# Binder design against a Bacillus cereus group prolyl hydroxylase family protein

Target sequence: LNHEVDQEYKAHYDYFAEHSRSAANNRISTLVMYLNDVEEGGETFFPKLNLSVHPRKGMAVYFEYFYQDQSLNELTLHGGAPVTKGEKWIATQWVRRGTYK

Starting binder: QDRFRFVDLTNEDGSIRELRREERGGFEIVYYRHKDGTYIVPVQSGKAAIVFIVTSLDKARRLVDLFIELVENN

Predicted complex (target, then binder):
Amino acid sequence: LNHEVDQEYKAHYDYFAEHSRSAANNRISTLVMYLNDVEEGGETFFPKLNLSVHPRKGMAVYFEYFYQDQSLNELTLHGGAPVTKGEKWIATQWVRRGTYK
Amino acid sequence: QDRFRFVDLTNEDGSIRELRREERGGFEIVYYRHKDGTYIVPVQSGKAAIVFIVTSLDKARRLVDLFIELVENN
């Protein structure tokens, strides 16, 4: 489920979002699923791609963090616009290197 | 009013080009390439939509096939 953050959702890279000592930082991609229509605001944006995704029920975004040479794909920098009316509900799935069920 | 476009993708200076457009069984698929080697691939049907942002065209094609299969089996 989406975590409520402060007044705005700053652009970031997902692989930097985890600092847990108990988990290896092995995320390689993210799937975001939009669970509802948002009345106003709440767009997911990728500023380096000039891409904005509107939060509609039944929509999803999948993005991979790394090029084949393992360097960061900076084009996956993304953030969320504030929700100004309504609520935004998402489900987030992280994919990890070395898939073992 | 139904908005068919779930993404706004702008091409200010030619950074994005359309490589390919497909239609398969009610799914519309467009493969875009960013000049820096990233592929942006919106896929939509009447039930579901997704945007893939990946760095390999081959992977993009496999993910599109997987998405279509998953939607058709549900």
């Amino acid at each position: 489920l989406n975590h409520e953050v402060d007044q705005e959702y700053k652009a970031h890279y997902d692989y930097f979002a985890e600092h847990s000592r108990s988990a290896a930082n092995n995320r390689i991609s993210t799937l975001v699923m939009y669970l509802n229509d948002v009345e106003e605001g709440g767009e997911t944006f990728f500023p380096k791609l000039n891409l904005s995704v509107h939060p509609r029920k039944g929509m999803a975004v999948y993005f991979e963090y790394f090029y084949q040479d393992q360097s960061l794909n900076e084009l996956t920098l993304h953030g969320g616009a504030p929700v100004t009316k309504g609520e935004k509900w998402i489900a987030t799935q992280w994919v990890r290197r070395g898939t073992y069920k | 009013q139904d908005r068919f476009r779930f993404v706004d993708l702008t091409n200010e200076d030619g950074s994005i080009r359309e490589l390919r457009r497909e239609e398969r069984g009610g799914f519309e698929i467009v493969y875009y390439r960013h000049k820096d080697g990233t592929y942006i691939v919106p896929v939509q049907s009447g039930k579901a939509a997704i945007v893939f942002i990946v760095t390999s065209l081959d992977k993009a094609r496999r993910l599109v096939d997987l998405f279509i299969e998953l939607v058709e089996n549900n």

All structures and binding effects here are model predictions, and experiments might show something different.

## The binder's fifth strand and nearby loops

Trial 1. What follows from A49->V in the binder's fifth strand and K59->R in its first helix?

Prediction: The pair matches the starting baseline in silico and is not kept. V49 retains the backbone hydrogen bonds to target G58 and A60 and adds packing on target M59, while R59 preserves the salt bridge to target E64. Losses elsewhere, including binder T10's backbone bond to target N50, may offset the added packing.

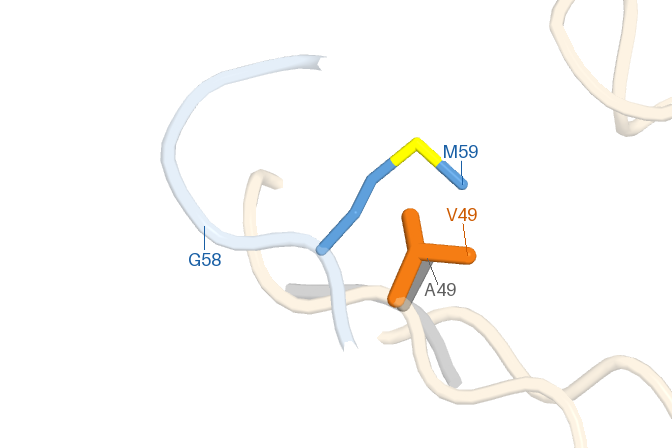
A49->V beside target G58 and M59, with the old side chain gray, the new one orange and target residues blue. In every panel, a dashed line is a polar contact in that particular model; a bond that most other predictions lack is treated as absent in the text.

Trial 2. How does I53->G, further along the fifth strand, affect the binder?

Prediction: It underperforms the baseline in silico. Glycine keeps the backbone bonds to target Y62 and E64 but gives up isoleucine's packing on target F46, L49, L51 and F63. Strand pairing alone apparently cannot make up for leaving this hydrophobic patch uncovered.

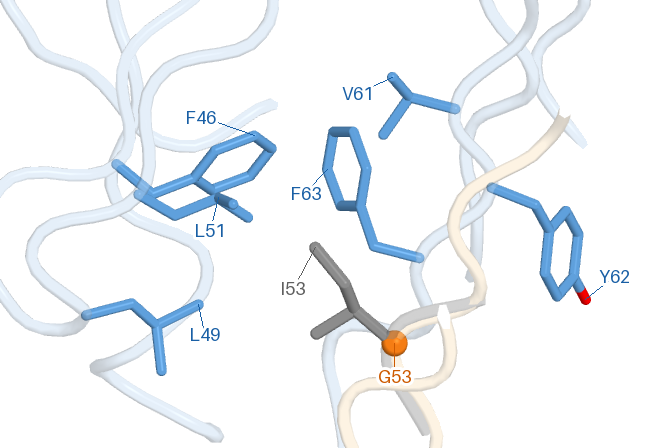
I53->G with target F46, L49, L51 and F63.

Trial 3. What happens with F6->V in the binder's N-terminal loop?

Prediction: Performance in silico is essentially unchanged, so the baseline stays. Like phenylalanine, valine bonds through its backbone to target H54 and packs on target M59, and it also touches target R56. An aromatic ring seems dispensable here.

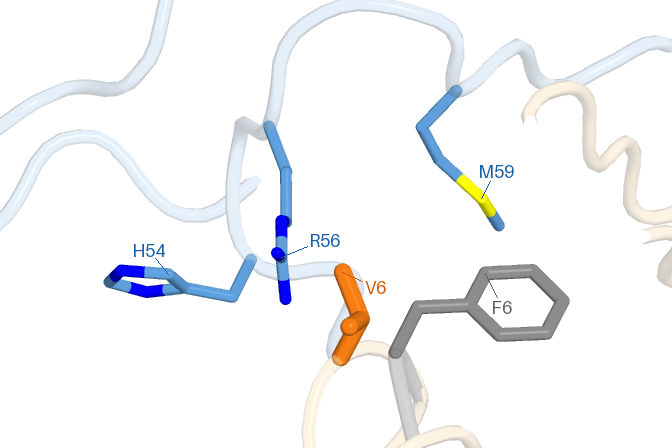
F6->V near target H54, R56 and M59.

Trial 4. How do the binder loop mutations F6->W and D36->K fare together?

Prediction: This design outperforms the baseline in silico and replaces it, carrying both mutations forward. W6 keeps the backbone bond to target H54 and, in this model, packs on target R56 instead of M59. Binder D36 only grazes the target, whereas K36 forms a salt bridge with target E74, a hydrogen bond involving the backbone with Y67, and packing on L75. A long, positive side chain plausibly suits that acidic and hydrophobic surface, but neither mutation is tested alone.

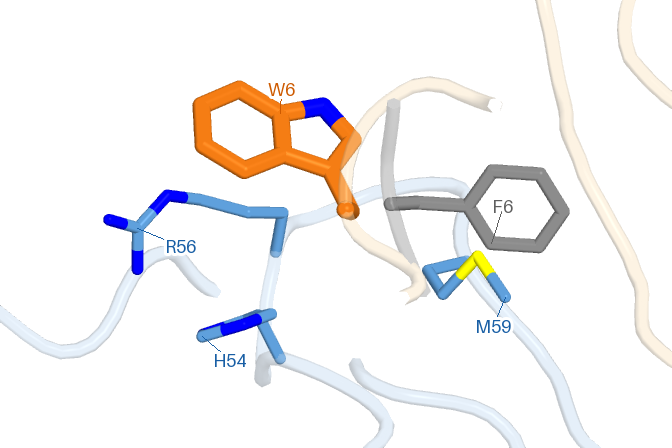
F6->W near target H54, R56 and M59.

## The fifth strand and the first helix

Trial 5. Where do K36->H and I53->T leave the binder?

Prediction: The result underperforms in silico and is set aside. H36 merely brushes target Y67, without lysine's salt bridge to target E74 or packing on L75. The smaller, more polar T53 keeps its backbone bonds but packs only on target F63. Either loss could be responsible.

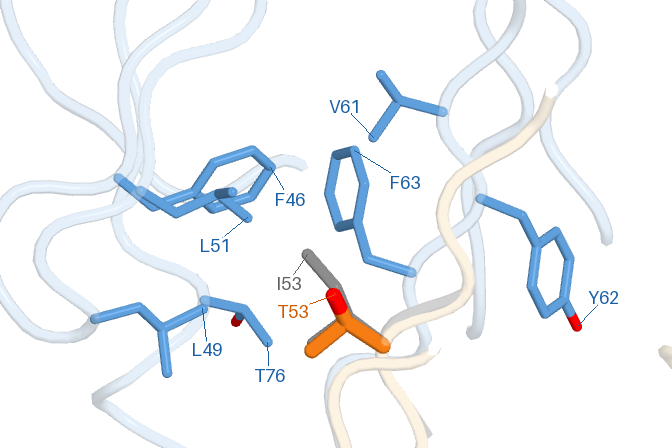
I53->T with target F46, L49, L51 and F63.

Trial 6. What comes of I29->V in the binder's third strand with K59->A in its helix?

Prediction: The design ties with the baseline in silico and is not adopted. Binder position 29 has no lasting target contact with either side chain. A59 loses the salt bridge and packing with target E64, while binder T55 gains hydrogen bonds to that glutamate. The salt bridge may be unimportant, or T55 may compensate.

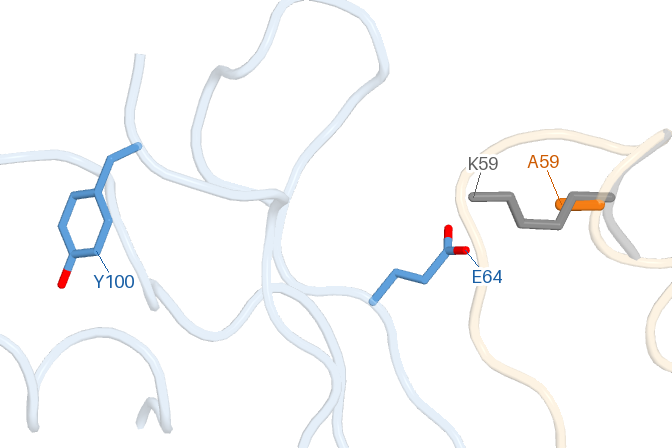
K59->A with target E64 and Y100.

Trial 7. What is the effect of A49->G in the binder's fifth strand?

Prediction: Glycine outperforms alanine in silico, and this design becomes the baseline. Both residues make the same backbone bonds to target G58 and A60, so the contacts do not explain the gain. Glycine's greater backbone freedom might ease the pairing, but that is conjecture.

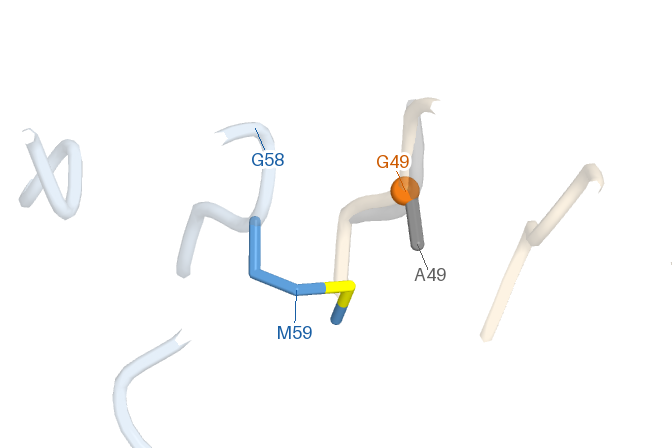
A49->G beside target G58 and M59.

Trial 8. How does the binder's helix respond to K59->Y?

Prediction: There is no clear change in silico, and lysine stays. Tyrosine still packs on target E64 but has no charge with which to form a salt bridge. As with alanine, this suggests that the charge pair contributes little.

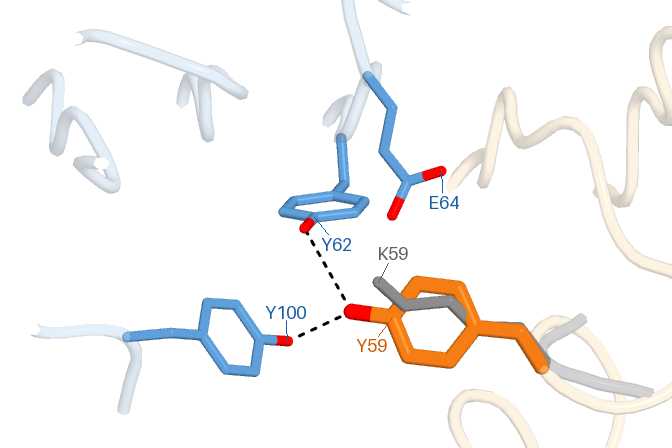
K59->Y with target Y62, E64 and Y100.

Trial 9. What does K59->R do on its own?

Prediction: The binder again holds level in silico, leaving the baseline as it is. Arginine reproduces lysine's packing and salt bridge with target E64. With positive, aromatic and small side chains all tolerated, this position appears permissive.

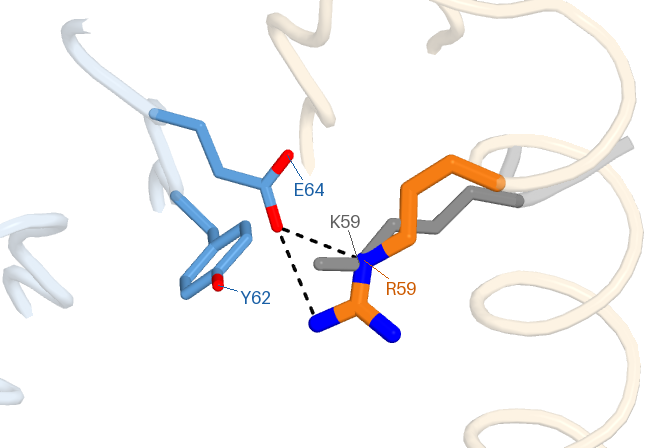
K59->R with target Y62 and E64.

Trial 10. How does I53->W in the binder's fifth strand compare with the baseline?

Prediction: It underperforms by a wide margin in silico. Tryptophan retains the backbone bonds, packs on target F46, L49, L51 and F63 as isoleucine does, and also reaches target V61. The bulky, rigid ring probably fits poorly between the paired chains, so touching more of the target need not help.

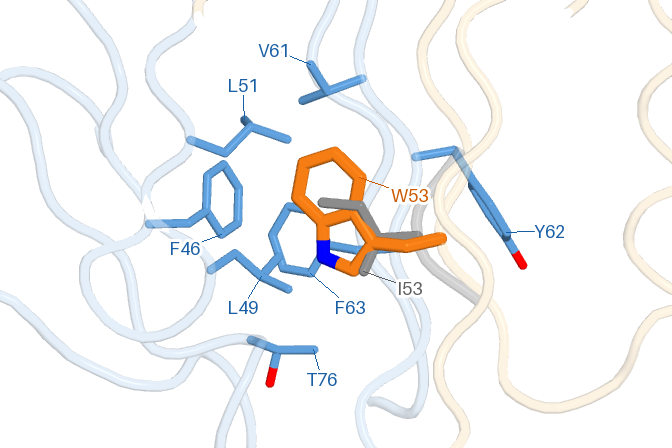
I53->W with target F46, L49, L51, V61 and F63.

Trial 11. What results from V51->F and I53->V, both in that binder strand?

Prediction: In silico, the combination underperforms and is dropped. Binder F51 adds packing on target L51, V53 and V61. The shorter binder V53 holds on to target L49 and F63 but no longer reaches F46 or L51, and backbone pairing survives at both positions. Incomplete cover of the patch is a plausible cause, though crowding by the new ring is possible too.

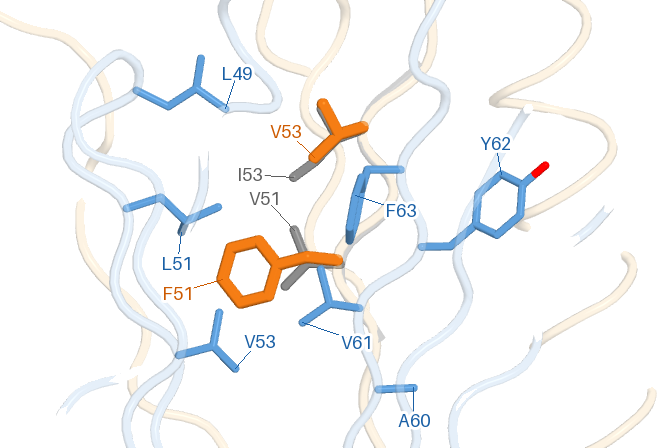
I53->V and V51->F with target L49, L51, V53, V61 and F63.

## The first and fifth strands

Trial 12. What happens with L9->D in the binder's first strand and V54->N in its fifth?

Prediction: The baseline stands, as this variant underperforms in silico. The charged D9 loses leucine's packing on hydrophobic target L51. The first strand appears to slip: binder R5 and V7 now pair with target S52 and N50, and binder W6 leaves target H54 and R56. N54 gains a hydrogen bond to target E64 but loses valine's packing on target Y62, so either mutation could contribute.

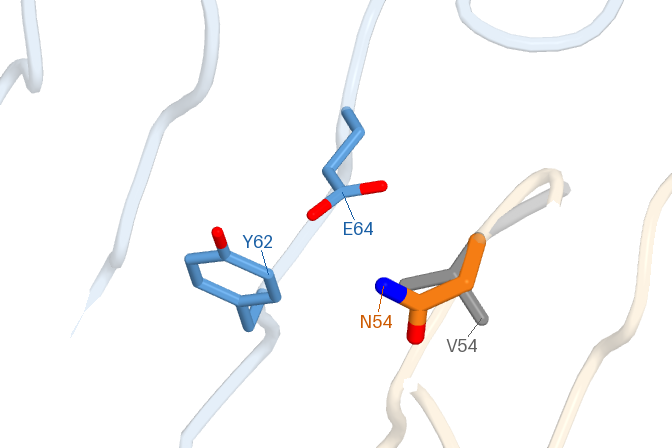
V54->N with target Y62 and E64.

Trial 13. How does the binder fare with V51->M and V54->R?

Prediction: This pair underperforms in silico and is not retained. M51 adds packing on target L51 and V53, while binder I53 loses its contact with target L51. R54 forms a salt bridge with target E64 but, like asparagine, does not pack on target Y62. The new contacts may displace more useful ones, although the mutations' effects cannot be separated.

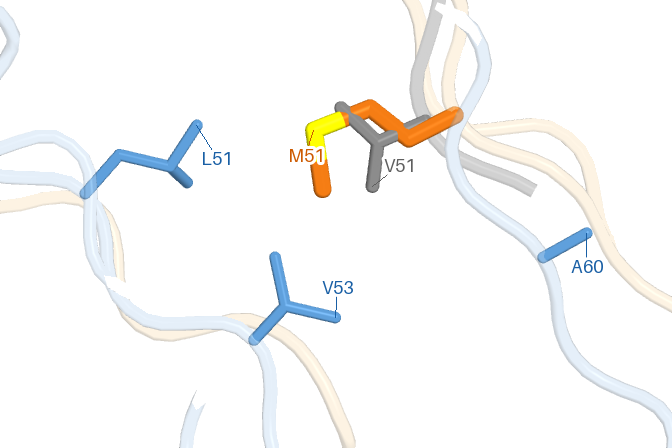
V51->M with target L51, V53 and A60.

Trial 14. What does D8->K do in the binder's first strand?

Prediction: The charge reversal is about neutral in silico, and aspartate stays. K8 keeps the backbone bond to target S52 but loses the hydrogen bond to target H54, and binder R5 now lies near the like-charged target R56. Backbone pairing seems to matter more than the side chain at position 8.

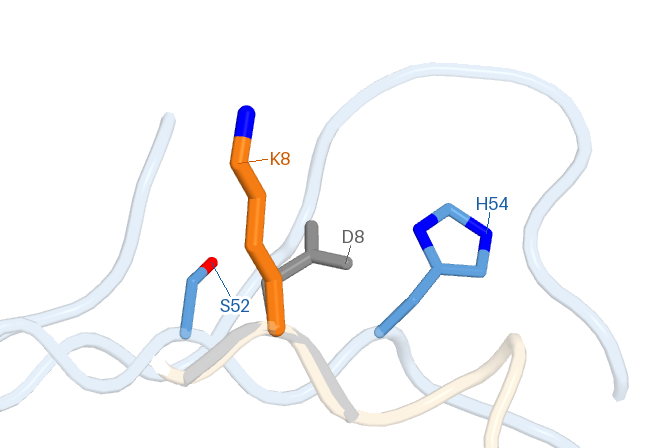
D8->K with target S52 and H54.

## The flanks of the paired strands

Trial 15. What follows from H34->Y in the binder's third strand and S56->Y just beyond its fifth?

Prediction: The design underperforms the baseline in silico and is discarded. Y34 keeps histidine's packing on target L49 and L75 and adds a hydrogen bond to the backbone of target K48. Y56 packs on target Q68, which serine scarcely reaches. However, binder K36 loses its bond to target Y67 and its packing on L75, so the added bulk may disturb that loop.

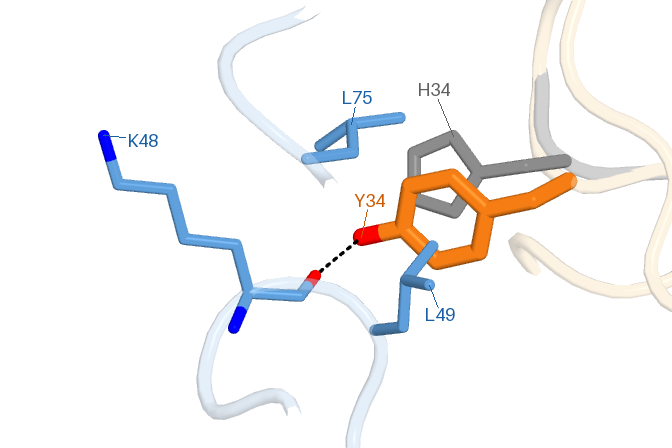
H34->Y with target K48, L49 and L75.

Trial 16. What does I53->G do to a binder that carries W6, K36 and G49?

Prediction: It underperforms in silico here too. G53 loses both the hydrophobic packing and the backbone bonds to target Y62 and E64, and only skims target E64 and N73. Binder W6 and K36 also lose packing, which suggests that isoleucine helps seat the wider interface.

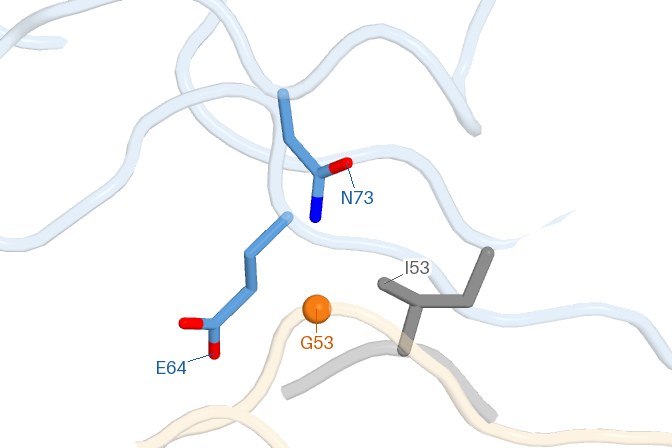
I53->G near target E64 and N73, with the old binder laid onto the new pose.

Trial 17. How do D8->E in the binder's first strand and A48->I before its fifth perform?

Prediction: They are on par with the baseline in silico and are not kept. Like lysine, E8 retains the backbone bond to target S52 without the hydrogen bond to target H54. Binder A48 hardly meets target G58, and I48 only grazes target G58 and M59, so the larger side chain seems to find little to grip.

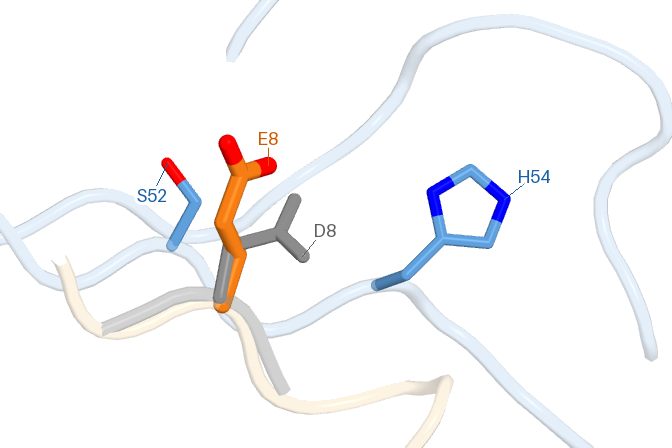
D8->E with target S52 and H54.

## What the target wants from a binder

The best design comes from trial 7 and carries F6->W, D36->K and A49->G. It outperforms the starting binder in silico, with a confidently predicted interface.

Final binder: QDRFRWVDLTNEDGSIRELRREERGGFEIVYYRHKKGTYIVPVQSGKAGIVFIVTSLDKARRLVDLFIELVENN

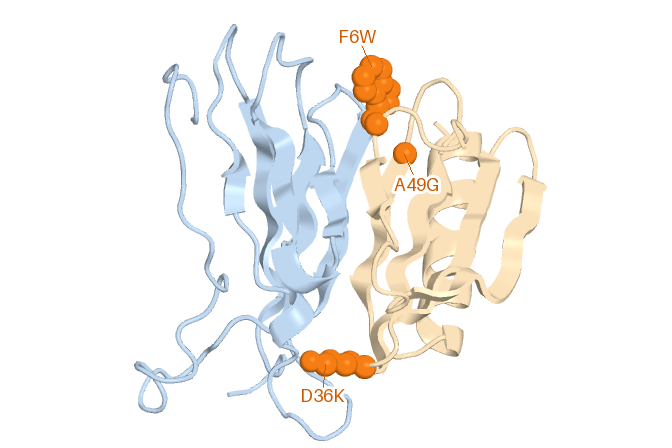
The whole final complex, with the target pale blue, the binder pale orange and side chains that differ from the start as orange spheres.

The predictions favor backbone pairing along two stretches of the target. Binder positions 6, 8 and 10 pair with target H54, S52 and N50, while binder positions 49, 51 and 53 pair with target G58, A60, Y62 and E64.

The clearest side-chain preference is for isoleucine at binder position 53, against target F46, L49, L51 and F63. Glycine underperforms there and tryptophan does far worse, while threonine and valine underperform alongside other mutations. Glycine is favored at binder position 49. Tryptophan at 6 and lysine at 36, the latter beside target E74, are favored as a pair.

Evidence from paired mutations more tentatively supports keeping binder L9 against target L51, V54 against target Y62, a compact valine at 51, and H34 and S56. Binder positions 8 and 59 tolerate varied side chains. Above all, the predictions argue against underfilling or overfilling the hydrophobic patch, and against trading nonpolar packing for new polar contacts.